Substitutions in a minibinder against a DOMON-like protein

The target, a DOMON-like domain-containing protein from Pseudomonadota: MQAFVLQPHPDTRDTPVKAISVTFSRGRDGALTLRYRIIGGIDGIRVPAARSPAQADGLWAHTCCEAFIGAAGSTAYREFNFSPSSEWAVYDFDDYRLQRDKAPGPVAAPGITSRSEGGELLLEAAIEAAALPAGNLLQLGLSAVIETTEGALSYWALRHPSERPDFHHRDAFTLTLSQASR

The starting minibinder, 91 residues long: DIEYFKKKVDHEEAAELFALFYHELAEMLKDHDSDIVVLRRINEDGNAVLNIKVIVDGKEHLKEIIFLKSKIYTVGEVYQEFENLVKFVFN

In silico complex, binder last:
Amino acid sequence: MQAFVLQPHPDTRDTPVKAISVTFSRGRDGALTLRYRIIGGIDGIRVPAARSPAQADGLWAHTCCEAFIGAAGSTAYREFNFSPSSEWAVYDFDDYRLQRDKAPGPVAAPGITSRSEGGELLLEAAIEAAALPAGNLLQLGLSAVIETTEGALSYWALRHPSERPDFHHRDAFTLTLSQASR
Amino acid sequence: DIEYFKKKVDHEEAAELFALFYHELAEMLKDHDSDIVVLRRINEDGNAVLNIKVIVDGKEHLKEIIFLKSKIYTVGEVYQEFENLVKFVFN
Repeated sequence: MQAFVLQPHPDTRDTPVKAISVTFSRGRDGALTLRYRIIGGIDGIRVPAARSPAQADGLWAHTCCEAFIGAAGSTAYREFNFSPSSEWAVYDFDDYRLQRDKAPGPVAAPGITSRSEGGELLLEAAIEAAALPAGNLLQLGLSAVIETTEGALSYWALRHPSERPDFHHRDAFTLTLSQASR
Repeated sequence: DIEYFKKKVDHEEAAELFALFYHELAEMLKDHDSDIVVLRRINEDGNAVLNIKVIVDGKEHLKEIIFLKSKIYTVGEVYQEFENLVKFVFN
């Protein structure tokens, strides 16, 4: 199983986390499951307490796993936030940080599970195929925000194209996946 | 058009341009049970690296393509790398 390593932003000061990696799998129905592994130093991480699954804003102000997904060739993208609390958010953008007005109709809630085990914080997010952008090829930016027990935030991503953390920058969407319309 | 193939691109532009060619590969594989997985990264030397996995009917094909920071490419040279990938996958 191929693992994709998230890099701390170059401006990151002291962090207890040793590594963050992500694996993925695709269901036959086209669902995408992302599995984040936060490795080492997890006693120094503030993990949001478990709650009932619900949509919430501002999840990125705390420990949070994220995916930015757009179709290849399009400037549009969807941002997913996955909290260890089981809360989630989905935002649609027509272009860099140009958030679309809320579209009519619900977006299927991603399924989130998380646990702490053996010095790791594990989060699994399941995204239904209908919640993914249309198209034969998806471009993904994978990232995480880590809050320490002292309230400091660090920013982790496949790539950091800017001097400050910027998960929305399209150059950070460095993972390309084909979609199961085949 | 032949004139497009003479256009010059740097190493990062070459890697991004290569992504457009994945649509062609996906179309070639539409009647197969297939997956394409590509990670684009910059290595320690500043070169653009593509880590490519193509699965065709259960068979895994792994390839790494490197575009050097020190080199300027033509679109034709980038397309030749794509044609080499296609040959690797279907060979």

In the modelled site, binder residues 36 to 40, in its first strand, pair with the target backbone from Thr174 to Ser178. The binder's second helix lies near target Ala72, Leu137, Arg159 and Asp171. All structures and outcomes here come from computer prediction, not measurement. Each mutant is compared with the parent sequence, meaning the best design so far, and only improvements are carried forward.

Q: Binder Ile36 rests against target Ser178 and hydrogen-bonds to it through the backbone. How does I36V affect the bound state?

A: It is predicted to be strongly destabilised. Valine is one carbon smaller but keeps the same contacts, so these do not explain the loss.

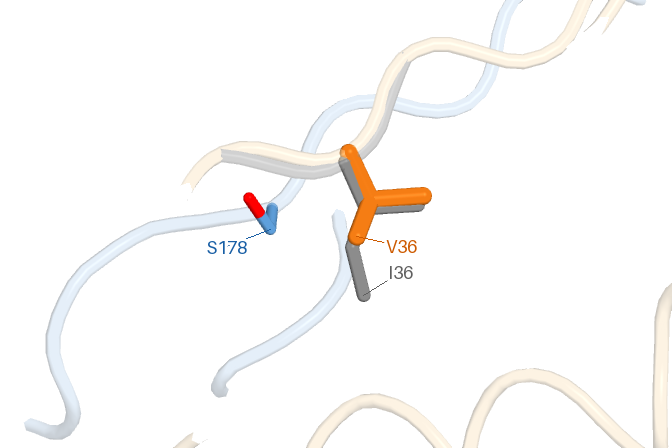
I36V beside target Ser178, with the old side chain gray, the new one orange and the target blue. Each close-up shows one of several predicted models, with close polar atoms joined by dashes; the discussion ignores those that don't recur across predictions.

Q: Binder Arg40 pairs with and leans on target Thr174, hydrogen-bonds to the Asp171 backbone and sits near the like-charged Arg159. Does R40Y gain or lose affinity?

A: It loses much of its predicted affinity. Tyrosine keeps the Thr174 contacts, but the Asp171 bond disappears, the binder shifts and its Leu39 leaves Thr174. That bond probably matters more than relief from charge repulsion.

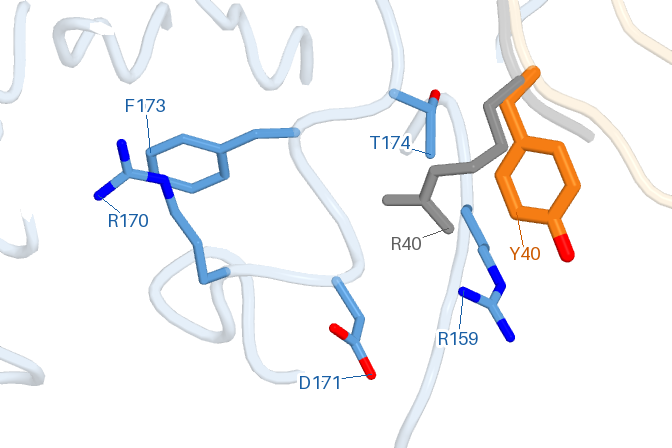
R40Y among target Arg159, Arg170, Asp171, Phe173 and Thr174.

Q: Binder Val38 pairs backbone to backbone with target Thr176. Were the binder to carry V38T, how would it fare?

A: Likely far worse than the parent sequence, with no reliable placement on the target. Threonine has nearly valine's shape, which suggests that its polar hydroxyl is unwelcome here.

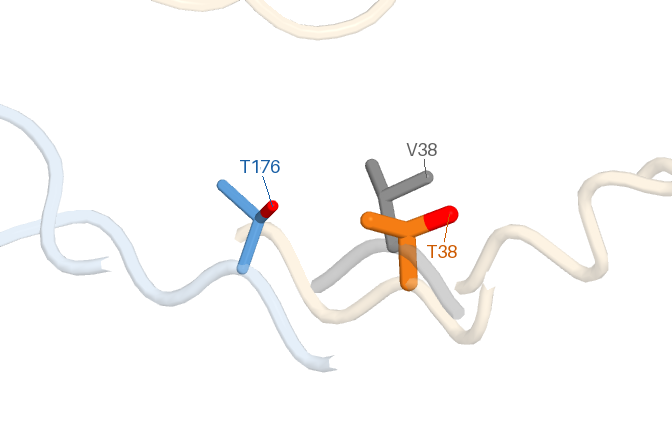
V38T beside target Thr176.

Q: Binder Tyr22, in the second helix, grazes target Leu137 and Thr176. What does Y22N do to the bound state?

A: It greatly destabilises the modelled complex, leaving its arrangement uncertain. Small, polar asparagine favours helices poorly and may remove hydrophobic support that holds this face in shape.

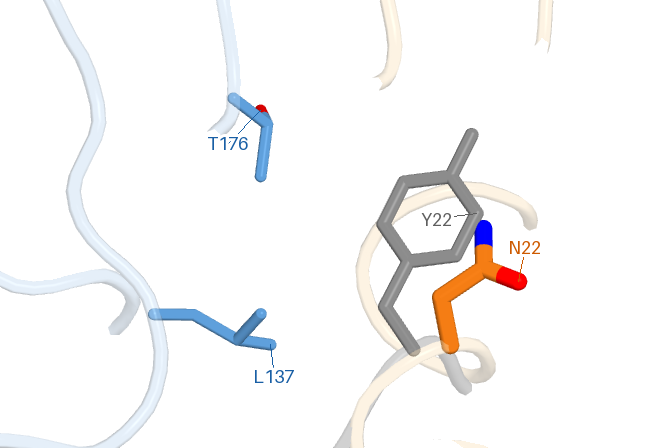
Y22N overlaid on the parent sequence's pose, with target Leu137 and Thr176.

Q: Binder Lys30 lies in a loop without lasting target contact. Does K30R gain or lose affinity?

A: Neither; predicted affinity is about the same. Arginine also finds no steady partner, so the interface probably sees little difference.

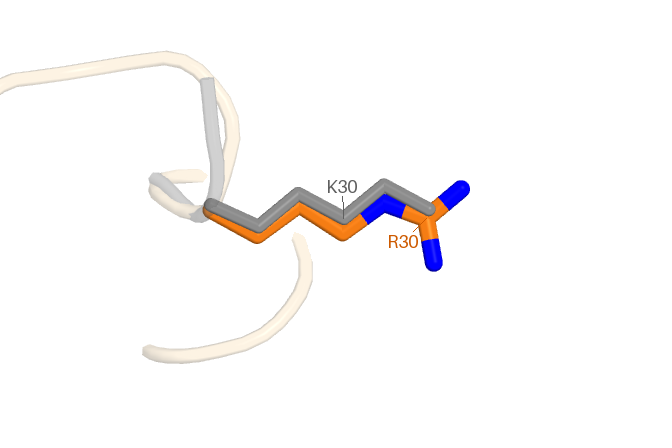
K30R, with no target residue near enough to draw.

Q: Binder Arg40 links to the backbones of target Asp171 and Thr174. How would a binder carrying R40K fare?

A: Likely far worse, and no dependable bound arrangement emerges. Lysine keeps the positive charge but, like tyrosine, lacks the guanidinium group, so arginine's reach and hydrogen-bonding geometry seem to be what count.

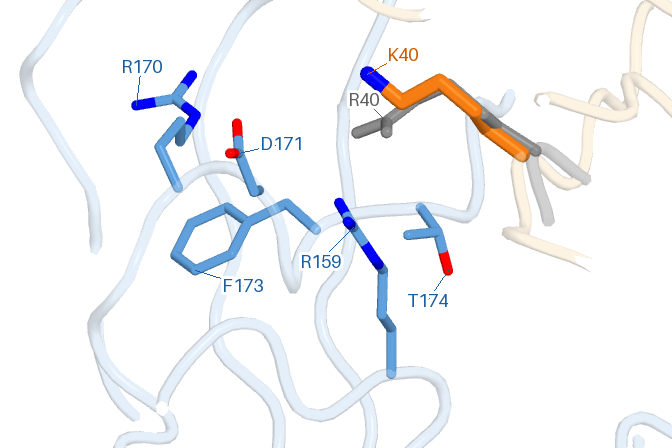
R40K among target Arg159, Arg170, Asp171, Phe173 and Thr174.

Q: Binder Glu12, in the second helix, forms a salt bridge with target Arg159. How would you characterise the impact of E12R?

A: The predicted stability of the complex is essentially unaltered, although two positive charges now sit close together. Flexible side chains and surrounding water may soften both the attraction and the repulsion.

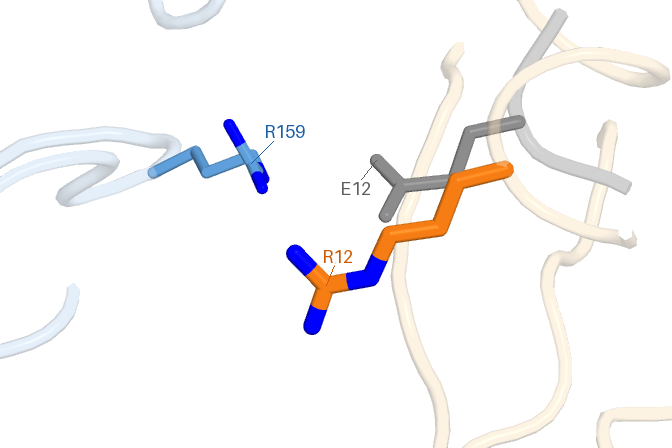
E12R beside target Arg159.

Q: Binder His23, in the same helix, lies against target Ala72 and Leu137. Does H23W gain or lose affinity?

A: Neither; computed affinity is roughly conserved. Tryptophan keeps Leu137 and gives up Ala72, suggesting that the latter contact is dispensable.

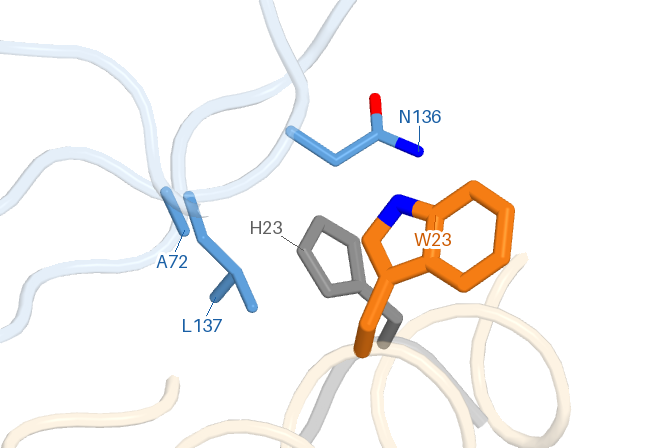
H23W with target Ala72, Asn136 and Leu137.

Q: Binder Val38 meets target Thr176 through a backbone hydrogen bond. Were the binder to carry V38L, how would it fare?

A: Likely far worse. The bond survives, and binder Ala26, Asp35 and Leu39 even gain contacts with target Leu137, Ser178 and Leu175, respectively, so the contacts do not explain the result. Perhaps the position needs a side chain both nonpolar and beta-branched: threonine and leucine each offer only one of these properties.

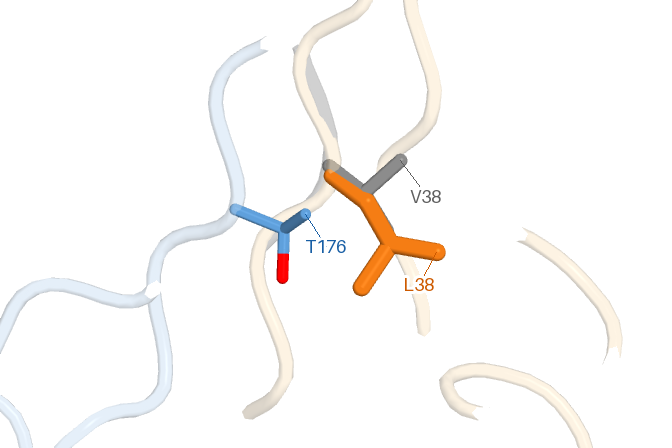
V38L beside target Thr176.

Q: Binder Glu16, in the second helix, sits near target Asp171, which is also negative. How does E16K affect the bound state?

A: It is predicted to be stabilised. Lys16 forms a salt bridge with Asp171, and exchanging repulsion for attraction is the likely reason. This mutant becomes the parent sequence.

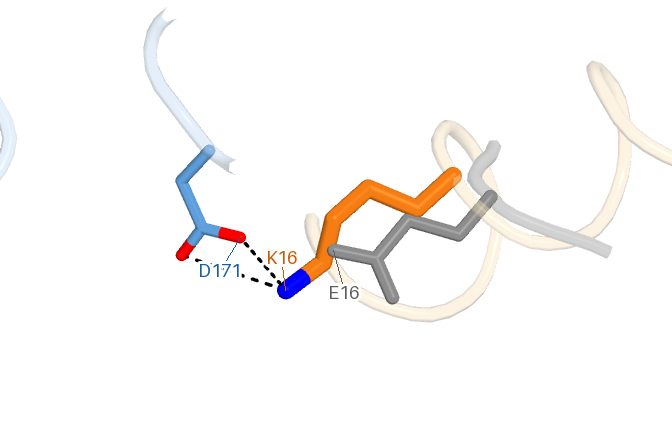
E16K beside target Asp171.

Q: In this parent sequence, binder Tyr22 rests against target Leu137. Does Y22L gain or lose affinity?

A: It gains predicted affinity. Leucine itself only brushes target Leu137 and Thr176, but binder Leu20 now meets target Ala72, binder His23 hydrogen-bonds to the Ala72 backbone, and binder Ala26 meets target Asn136. Leucine is smaller than tyrosine and, unlike asparagine, hydrophobic and helix-favouring, so it may let the helix settle closer. The parent sequence now carries E16K+Y22L.

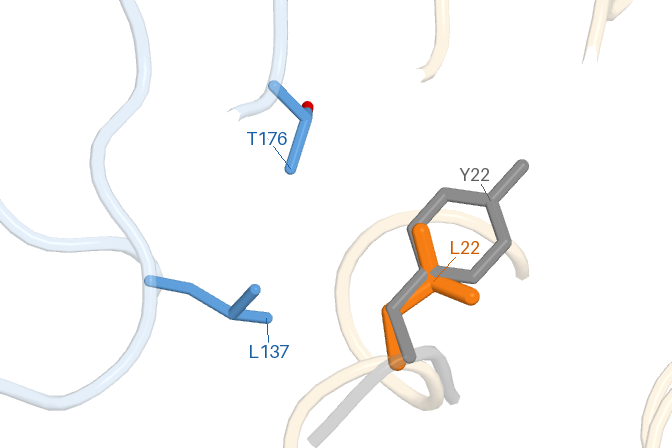
Y22L with target Leu137 and Thr176.

Q: Binder Glu27, in the second helix, just reaches target Asn136. How would a binder carrying E27H fare?

A: Likely on par with the parent sequence. Histidine stays equally peripheral. Binder His23 loses its hydrogen bond to target Ala72, which suggests that this bond contributes little alone.

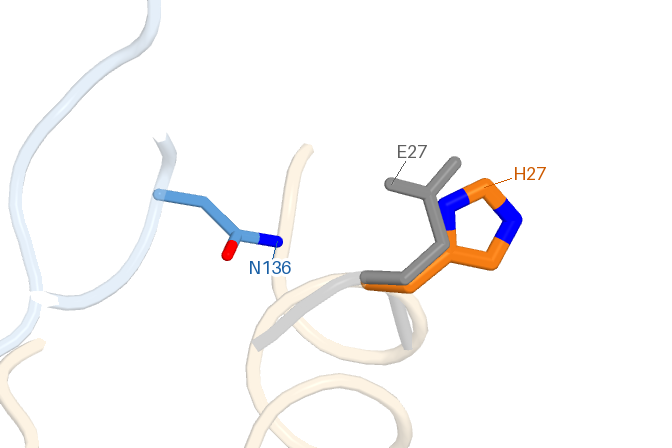
E27H beside target Asn136.

Q: Binder Lys53, in the second strand, skims target Gln2. What is the impact of K53V on the bound state?

A: Its computed stability hardly changes. Valine makes the same glancing contact, probably too slight for the lost charge to matter.

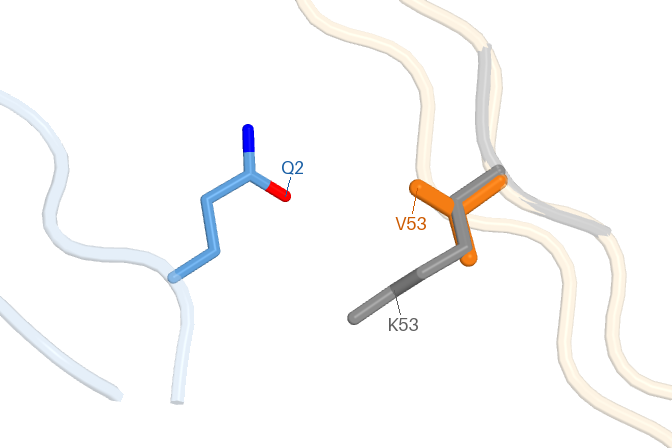
K53V beside target Gln2.

Q: Binder His23 touches target Ala72 and Leu137 and hydrogen-bonds to the Ala72 backbone. Does H23N gain or lose affinity?

A: Neither; affinity is expected to stay similar. Asparagine retains only the Leu137 contact, again implying that this position can do without Ala72.

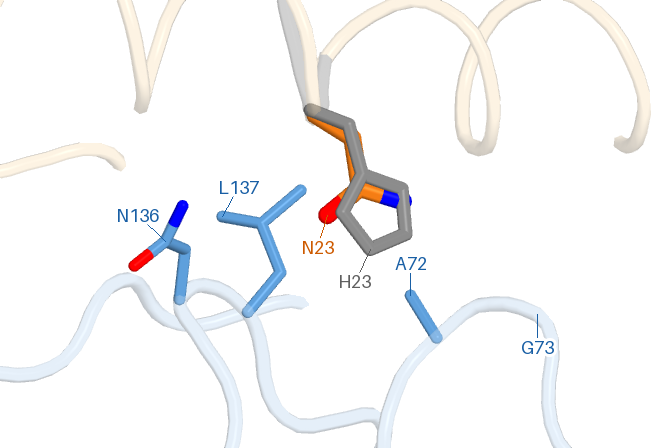
H23N with target Ala72, Gly73, Asn136 and Leu137.

Q: Starting again from binder His23 and its contacts with target Ala72 and Leu137, how would H23Q fare?

A: Likely level with the parent sequence. Glutamine touches both residues without the hydrogen bond. Every side chain tried here reaches Leu137, which may be enough.

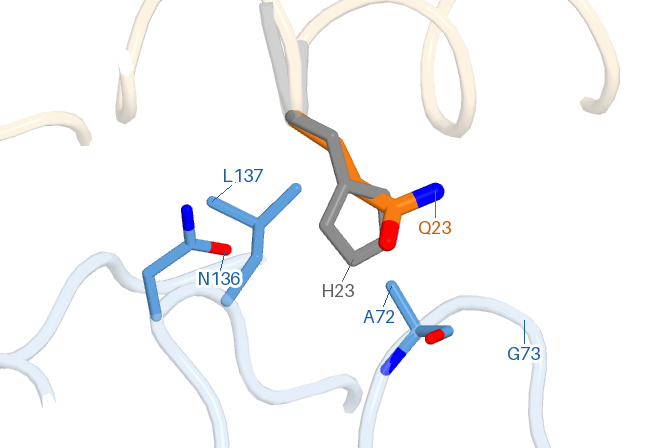
H23Q with target Ala72, Gly73, Asn136 and Leu137.

Q: Binder Val37, in the first strand, nestles against target Phe24 and Leu177. How does V37R affect the bound state?

A: It is predicted to be severely destabilised, and the binder cannot be placed with confidence. A long, charged side chain probably fits this hydrophobic patch poorly and is costly to remove from water.

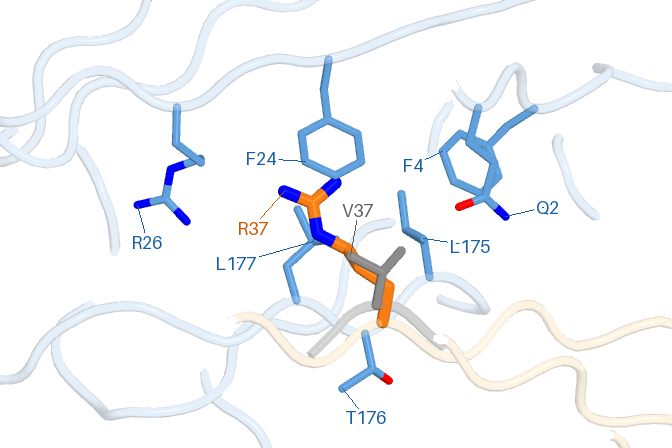
V37R overlaid on the parent sequence's pose, with target residues including Phe4, Phe24, Arg26 and Leu177.

The best design overall carries E16K+Y22L and is predicted to bind far better than the start, with a confidently modelled interface: DIEYFKKKVDHEEAAKLFALFLHELAEMLKDHDSDIVVLRRINEDGNAVLNIKVIVDGKEHLKEIIFLKSKIYTVGEVYQEFENLVKFVFN

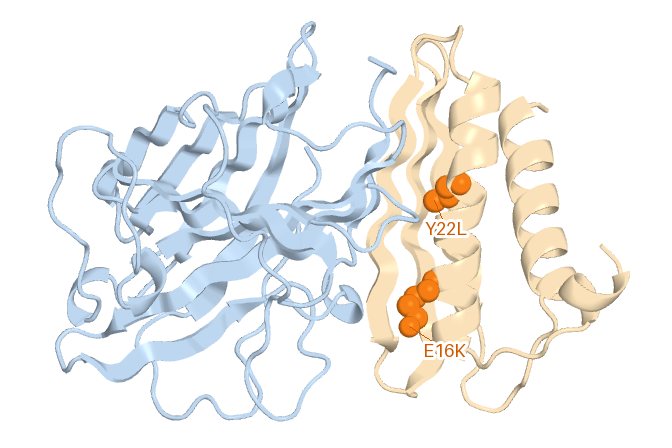
The final complex, with the target pale blue, the binder pale orange and the E16K+Y22L side chains as orange spheres.

For this target, the predictions favour a binder strand paired with target Thr174 to Ser178. On that strand, they prefer isoleucine to valine at 36, valine at 37 against target Phe24 and Leu177, nonpolar, beta-branched valine at 38, and arginine at 40 to reach the target Asp171 backbone. Binder Leu39 lies against target Phe4 and Thr174, though no alternative is tested. Every substitution tried on this strand, however conservative, carries a large predicted cost.

On the binder's second helix, the predictions favour positive lysine at 16, opposite target Asp171, and hydrophobic leucine at 22. Binder positions 12, 23, 27, 30 and 53 tolerate the substitutions tried without benefit. The choices to avoid are a negative charge at 16, small polar asparagine at 22, bulky charged arginine at 37, threonine or leucine at 38, and lysine or tyrosine in place of arginine at 40.